Nanobody replacements against a UPF0033 domain-containing protein

The target is a UPF0033 domain-containing protein from Gammaproteobacteria: MKDKSLKIDVRKLPCPLPLLKMKQALNKAEEGDKIVVLATDPASQRDFRSFITQTNHLLTVKKVGNEFHFTVIKQS

The starting nanobody, numbered sequentially along its chain: QVQLVESGGSLVQPGGSLRLSCAASGRTSRIAVTGWFRQAPGKEREFVAAINFIDETTNYADSAKGRFTLSRDNTKNTVYLQMNSLKPDDTAVYYCAASRIAGEILLESDVYYWGQGTQVTVSS

The two are predicted to dock like this:
């Protein structure tokens, strides 16, 4: 029950869709939930970082081939 | 709201070993990555190693690979840097660093929390 992890595939979607879908998932998430986001638009790296900087949430990003794999952990 | 306290810095002979500790306190759930930077006299501060708590990966600078090992004790909110085969070039102040945001490595510009540093001196 506490190990909830959500994967969101937004590859081939342009900004602002990857950020919007991540924020929607984050709004529904509980403290400590993990959201994995797969994106290809390079603007997503800047968008996610800029948003997360204004929050207490955790963010890590990994480039896998031509994709960006973001992991966001909800923290209040 | 997060405080980092380093310990373990000392004077050692070339070829010796040291273990540095970085204990985190406060709102430690806000840490995604913890690592170490070092600054030698007259040089820029440089990345040494980091452990990403989210994807469970560890990354090392080239100068540290094969000699330094980073590990974590989650129950104590402590990260350890085991330094073996120390060389005079390893002489520096070692800083614990942590962030809520991590890329493939821990960038100095992303560091939210710094410790005060611990001196490591490798000299005969």
């Amino acid at each position: 029950m506490k190990d909830k992890s959500l994967k969101i595939d937004v590859r081939k979607l342009p900004c602002p869709l990857p950020l919007l879908k991540m924020k929607q998932a984050l709004n529904k998430a509980e403290e400590g939930d993990k959201i994995v986001v797969l994106a290809t638009d390079p603007a997503s790296q800047r968008d996610f970082r800029s948003f997360i900087t204004q929050t207490n949430h955790l963010l890590t990003v990994k480039k896998v081939g031509n994709e960006f794999h973001f992991t966001v952990i909800k923290q209040s | 709201q997060v405080q980092l306290v380093e310990s373990g810095g000392s004077l050692v002979q070339p070829g010796g070993s040291l273990r540095l500790s970085c204990a985190a306190s406060g709102r430690t759930s806000r840490i995604a990555v913890t690592g170490w930077f070092r600054q030698a006299p007259g040089k820029e501060r440089e990345f040494v190693a980091a452990i990403n708590f989210i994807d469970e990966t560890t990354n090392y600078a080239d100068s540290a690979k094969g000699r330094f090992t980073l590990s974590r004790d989650n129950t104590k909110n402590t990260v350890y840097l085991q330094m073996n085969s120390l060389k005079p070039d390893d002489t520096a102040v070692y800083y614990c660093a942590a962030s809520r945001i991590a890329g493939e490595i821990l960038l100095e510009s992303d560091v939210y929390y710094w410790g005060q540093g611990t001196q490591v001196t490798v000299s005969s």

Every structure and binding outcome here is computed, and none is measured.

1. Does changing the binder's isoleucine 54 to tryptophan and glutamate 104 to phenylalanine do anything to binding? Prediction: yes, it weakens it greatly. In the starting design, our parent sequence, Ile54 in CDR2 packs against target strand residues Thr60, Thr71 and Ile73, while Glu104 in CDR3 grazes target Val61 and Lys63. The variant cannot be placed reliably, so crowding by the aromatic rings is only a guess.

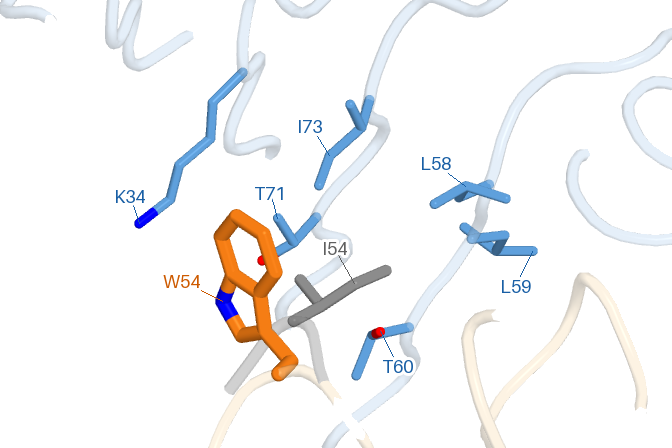
Isoleucine 54 (old side chain, gray) to tryptophan (new, orange), with target residues including Thr60, Thr71 and Ile73 in blue. Dashes in these pictures mark polar contacts in a single prediction; only those that persist from model to model count as bonds in the text.

2. What is your best estimate for isoleucine 54 to serine with glycine 103 to glutamine? Prediction: binding is roughly preserved. Ser54 gives up the strand packing, and Gln103 in CDR3, like glycine, hardly meets the target. Hydrogen bonds to target Thr60 disappear, but binder Asp55 gains a salt bridge to target Lys62, which may compensate. The parent sequence stays.

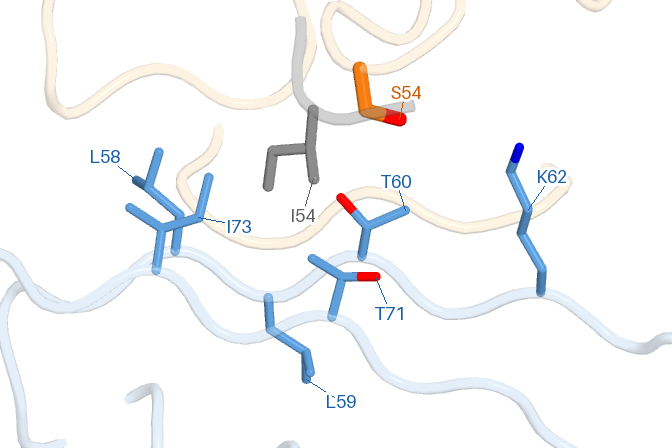
Isoleucine 54 to serine, near target Thr60, Lys62, Thr71 and Ile73.

3. True or false: a variant with isoleucine 54 to leucine and arginine 100 to histidine binds about as well as the parent sequence? Prediction: false; it binds far worse. Arg100 in CDR3 hydrogen-bonds to the backbone of target Ile52, Thr53 and Thr55, where a helix ends. Of these bonds, the shorter histidine keeps only that to Ile52. Leu54 also shifts, leaving target Thr71 and Ile73 for Leu58, so either replacement could contribute.

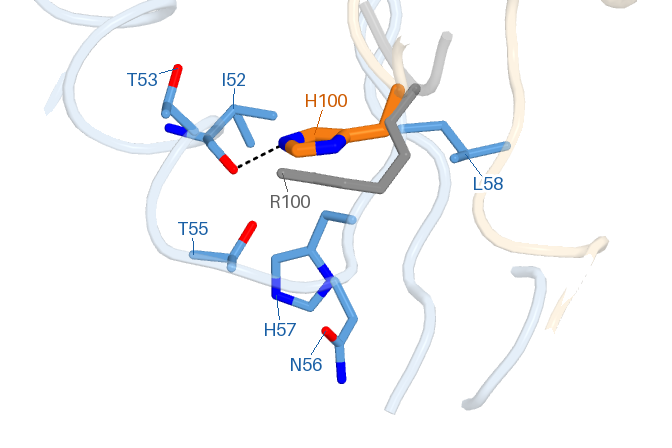
Arginine 100 to histidine, near target Ile52, Thr53 and Thr55.

4. Are arginine 30 to lysine and isoleucine 54 to proline likely to hurt the interaction? Prediction: yes, badly. Arg30 in CDR1 rests on target Asn56 and hydrogen-bonds to the Ser76 backbone; lysine keeps the charge but neither firm contact. Pro54 only brushes target Thr60, and neighbouring hydrogen bonds to that residue vanish, perhaps because proline constrains CDR2.

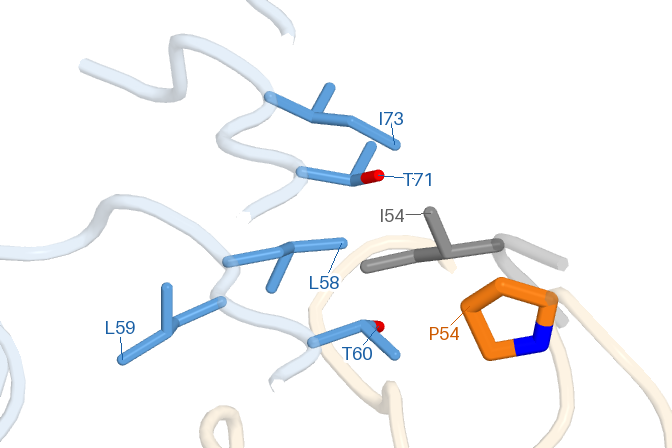
Isoleucine 54 to proline, near target Thr60, Thr71 and Ile73.

5. Would isoleucine 31 to leucine with aspartate 110 to glutamine be a gain or a loss? Prediction: a loss. Either side chain at 31 in CDR1 merely grazes target Leu58. In CDR3, Asp110's salt bridge to Arg49 on the target helix becomes a hydrogen bond from neutral glutamine, making lost charge pairing the likelier cause.

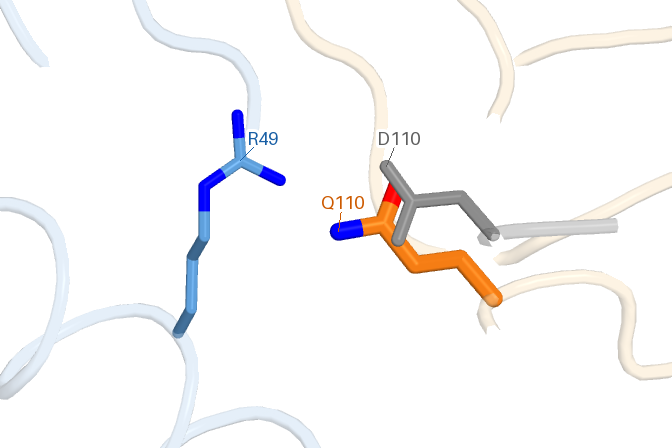
Aspartate 110 to glutamine, beside target Arg49.

6. Is isoleucine 101 to threonine with tyrosine 112 to aspartate worth pursuing? Prediction: no, it binds far worse. Ile101 in CDR3 nestles between the target's helix and strand, against Arg49, Ile52 and Leu59, whereas Tyr112 only skims target Thr53. No dependable complex emerges, though a smaller, polar residue plausibly suits Ile101's greasy site poorly.

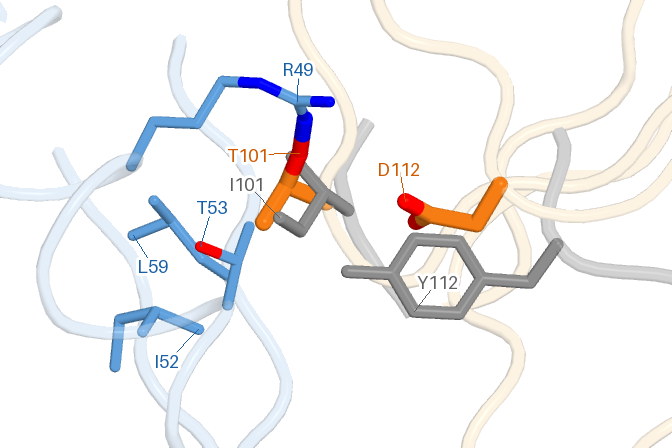
Isoleucine 101 to threonine and tyrosine 112 to aspartate, with target Arg49, Ile52, Thr53 and Leu59.

7. Do arginine 30 to tyrosine and alanine 102 to serine affect binding at all? Prediction: yes, they strengthen it. Tyr30 keeps arginine's contacts and adds packing on target Gln75, which the backbone of binder Ser29 now hydrogen-bonds. Ser102 in CDR3 preserves backbone pairing with target Leu59 and Val61, although hydrogen bonds to Thr60 drop out. The extra CDR1 contact may explain the gain. This variant becomes the parent sequence.

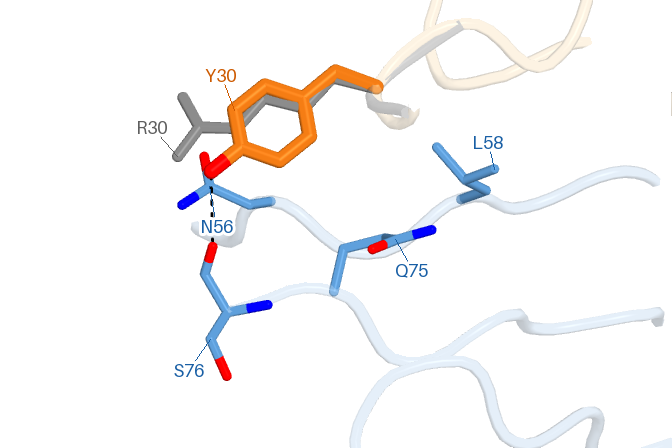
Arginine 30 to tyrosine, near target Asn56, Gln75 and Ser76.

8. Would you expect arginine 100 to glutamine with glutamate 104 to glutamine to strengthen, weaken or preserve binding? Prediction: it weakens it. Gln100 retains much of arginine's hydrogen bonding but misses the target's Thr53 backbone and no longer lies against Asn56 and Leu58. Gln104 keeps glutamate's contacts and adds a backbone bond to target Val61, so suspicion falls on position 100.

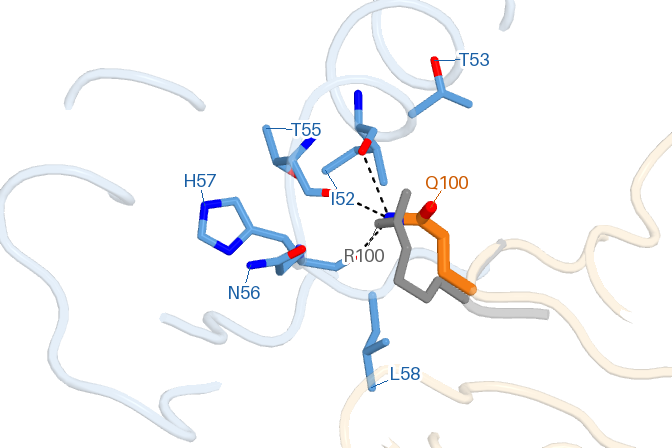
Arginine 100 to glutamine, near target Thr53, Asn56 and Leu58.

9. Suppose we claim that isoleucine 54 to threonine with aspartate 110 to tyrosine leaves binding about equal. True or false? Prediction: false; binding is far worse. Thr54 hydrogen-bonds to target Thr60 but abandons Thr71 and Ile73. Tyr110 leans on target Arg49 without a salt bridge, and binder Ile101 loses its hold on that arginine. Since serine at 54 is tolerated in step 2, the lost charge may matter more.

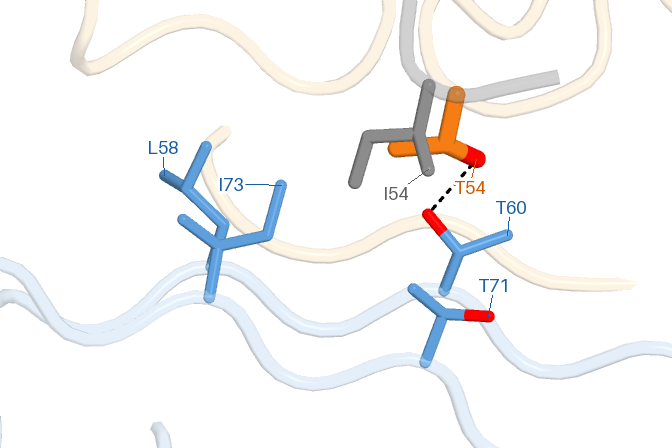
Isoleucine 54 to threonine, near target Thr60, Thr71 and Ile73.

10. Could serine 29 to threonine with arginine 100 to leucine hurt the interaction? Prediction: yes, severely. The variant has no trustworthy placement, leaving only chemistry to guide us. Ser29 bonds to target Gln75 through its backbone, which threonine could also do, but leucine's side chain cannot donate Arg100's hydrogen bonds.

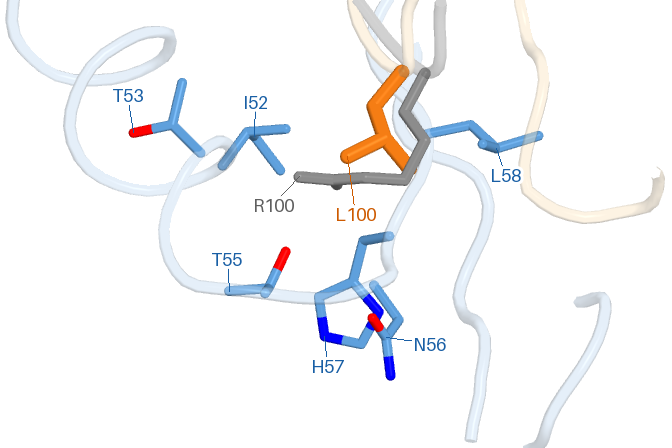
Arginine 100 to leucine, with target Ile52, Thr53, Thr55 and His57.

11. Is arginine 27 to tyrosine with aspartate 55 to asparagine a gain or a loss? Prediction: a loss. Neither side chain at 27 in CDR1 holds the target steadily, and position 55 in CDR2 trades a faint touch on target Lys62 for one on Thr60. Binder Asn52 and Ser102 even regain hydrogen bonds to target Thr60, so the contacts do not explain this result.

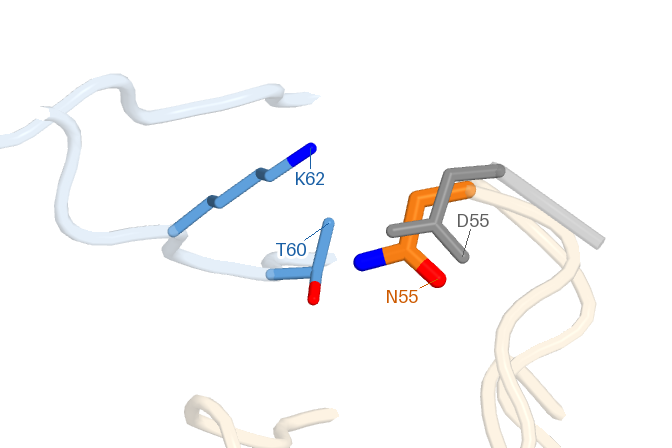
Aspartate 55 to asparagine, near target Thr60 and Lys62.

12. Should we pursue tyrosine 30 to leucine with aspartate 55 to leucine? Prediction: yes, it binds better. Leu30 keeps only the packing on target Asn56, but binder Arg27 now bonds to the target's Ser76 backbone and forms a salt bridge with its Glu31. Leu55 settles on target Thr60, whose methyl group suits a nonpolar neighbour. Either replacement may help, and both enter the parent sequence.

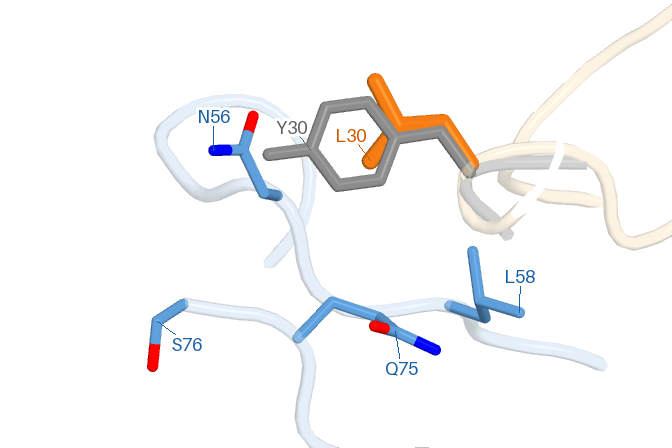
Tyrosine 30 to leucine, near target Asn56, Gln75 and Ser76.

13. Does anything happen to binding with arginine 27 to isoleucine and leucine 55 to proline? Prediction: yes, it weakens sharply. Ile27 cannot supply arginine's bonds to target Glu31 and Ser76. Pro55 leaves target Thr60, and binder Ile54 stops packing on target Leu58 and Thr60. Both loops lose contacts, so the blame cannot be divided.

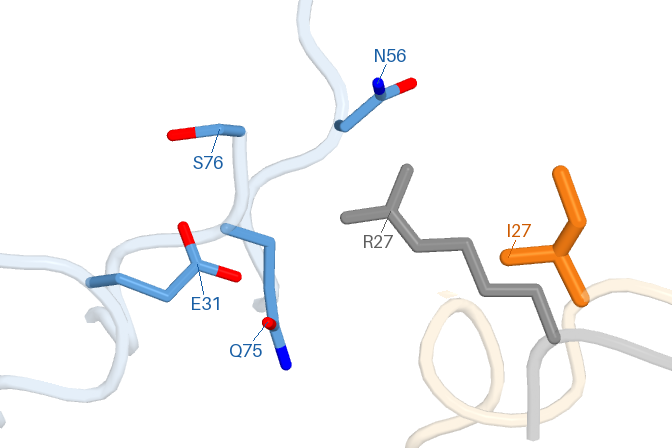
Arginine 27 to isoleucine, near target Glu31 and Ser76.

14. How would you estimate the effect of serine 29 to alanine with glycine 103 to asparagine? Prediction: binding weakens. Ala29 firms a light contact with target Gln75 into a backbone hydrogen bond, and Asn103 remains peripheral. Elsewhere, binder Arg27, Ala32 and Asn52 lose contacts with target Glu31, Leu58 and Thr60 respectively, suggesting a shift in how the loops sit.

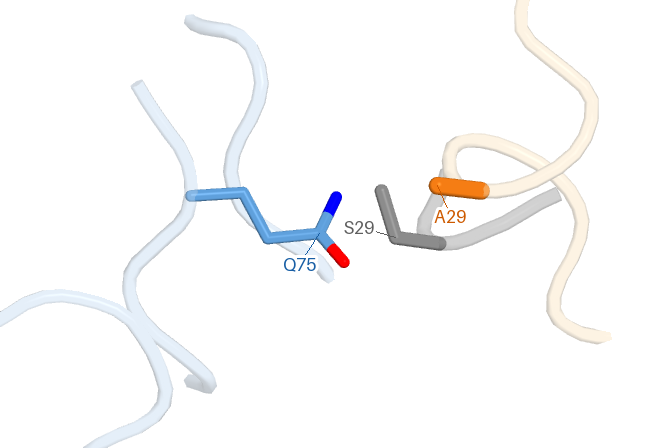
Serine 29 to alanine, beside target Gln75.

15. True or false: isoleucine 101 to serine with glutamate 104 to glycine matches the parent sequence? Prediction: false; it binds much worse. Ile101 packs against target Arg49, Ile52, Thr53 and Leu59, a site that little serine scarcely reaches. Gly104 loses glutamate's packing on target Lys62 and its backbone pairing with Val61, perhaps through added flexibility.

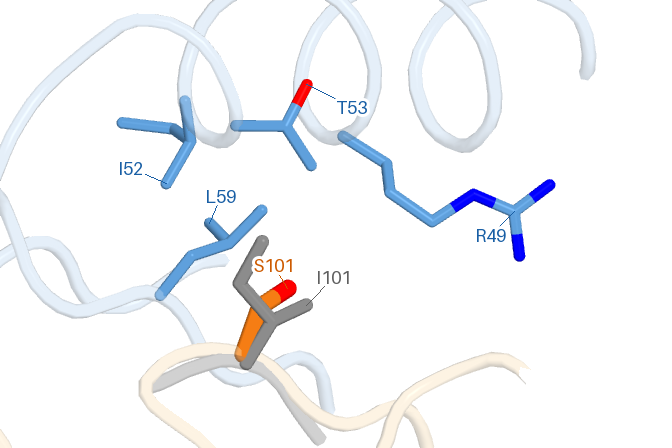
Isoleucine 101 to serine, near target Arg49, Ile52, Thr53 and Leu59.

16. Is isoleucine 54 to leucine with serine 99 to alanine likely to hurt? Prediction: no, it should help. Leu54 keeps isoleucine's packing on target Leu58, Thr60, Thr71 and Ile73 and adds Leu59, though binder Arg27 loses its salt bridge. Position 99 in CDR3 makes no lasting contact either way, but could influence loop shape. Leucine's fit here suggests that histidine is the trouble in step 3. Both replacements join the parent sequence.

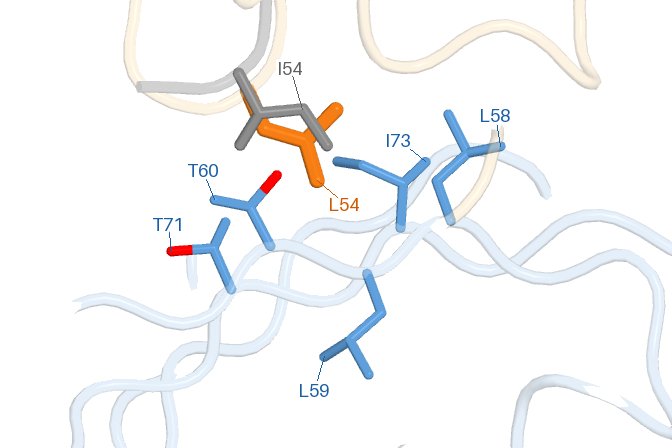
Isoleucine 54 to leucine, near target Leu58, Leu59, Thr60, Thr71 and Ile73.

17. Would leucine 30 to serine with isoleucine 101 to serine bring a gain or a loss? Prediction: a large loss. Ser30 lets go of target Asn56, and Ser101 retains only target Leu59. Binder Arg100 also loses bonds to the target's Ile52, Thr53 and His57 backbone, suggesting that Ile101 helps position its neighbour.

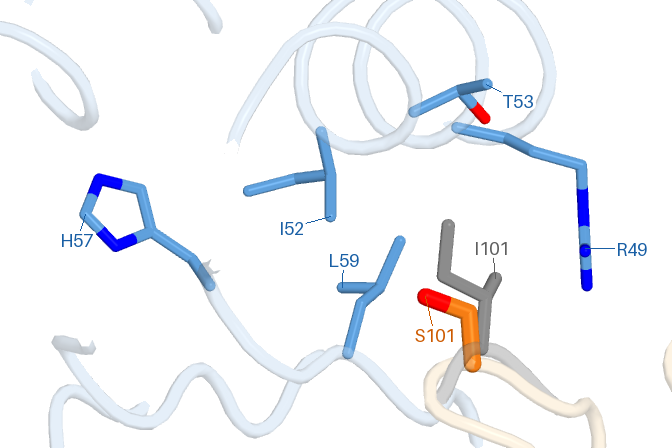
Isoleucine 101 to serine, near target Ile52, Thr53, His57 and Leu59.

18. Is serine 29 to glutamate with isoleucine 101 to serine worth taking further? Prediction: no, it binds worse. Glu29 keeps the backbone bond to target Gln75 and adds packing there, which may soften the loss. Ser101, however, leaves isoleucine's site largely unfilled, and binder Arg100 again loses bonds to target Ile52 and His57.

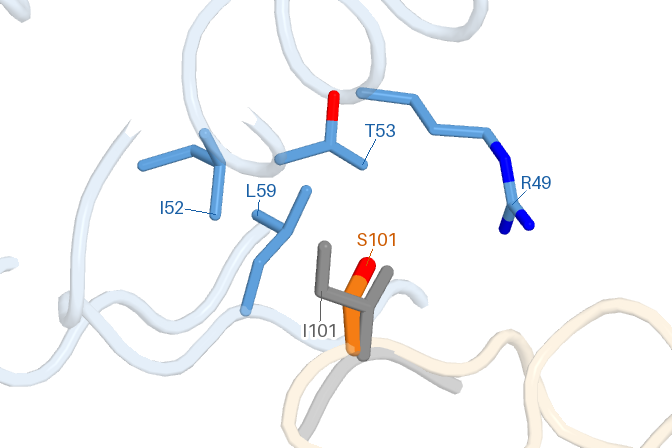
Isoleucine 101 to serine, with target Arg49, Ile52, Thr53 and Leu59.

19. Do leucine 30 to tyrosine and isoleucine 101 to phenylalanine change binding? Prediction: yes, they weaken it greatly. Tyr30 recovers its contacts with target Gln75 and Ser76, while binder Arg27 loses Ser76. Phe101 packs on target Arg49 and Leu59 but misses Ile52 and Thr53. As tyrosine is accommodated in step 7, the flat ring at 101 is the likelier misfit.

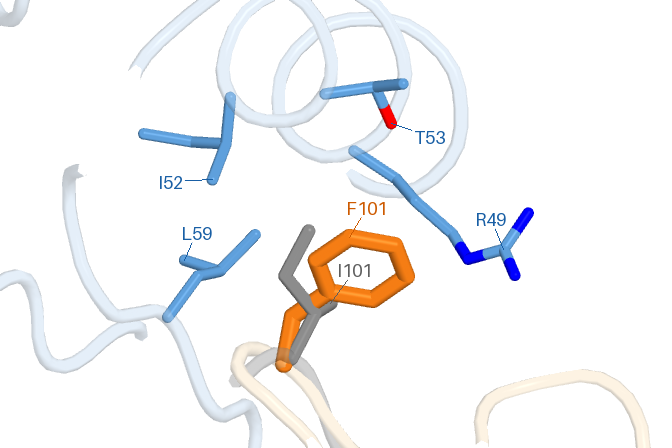
Isoleucine 101 to phenylalanine, near target Arg49, Ile52, Thr53 and Leu59.

The best design comes from step 16, carries Leu30, Leu54, Leu55, Ala99 and Ser102, and is predicted to bind far better than the start, with a confidently modelled interface: QVQLVESGGSLVQPGGSLRLSCAASGRTSLIAVTGWFRQAPGKEREFVAAINFLLETTNYADSAKGRFTLSRDNTKNTVYLQMNSLKPDDTAVYYCAAARISGEILLESDVYYWGQGTQVTVSS

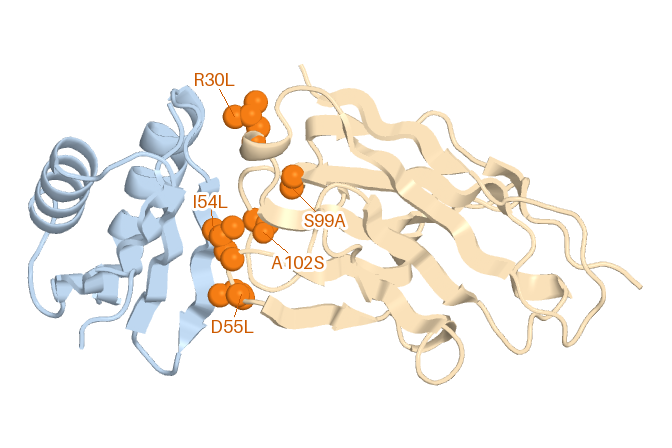
The final complex, with the target pale blue, the binder pale orange and side chains that differ from the start as orange spheres.

What does this target want from a binder? The predictions favor a CDR3 whose backbone pairs with the target strand at Leu59 and Val61. That loop does best with arginine at 100 bonding to the backbone around the target helix's end, isoleucine at 101 fitting between helix and strand, and a negative charge at 110 facing target Arg49. In CDR2, they favor leucines at 54 and 55 over the strand surface around target Thr60. In CDR1, they favor leucine at 30 against target Asn56, with arginine at 27 reaching target Ser76.

The predictions argue against shortening or neutralizing binder Arg100, placing polar or aromatic residues at 101, removing the charge at 110, and putting proline at 54 or 55. Because the replacements come in pairs, each of these preferences is an inference.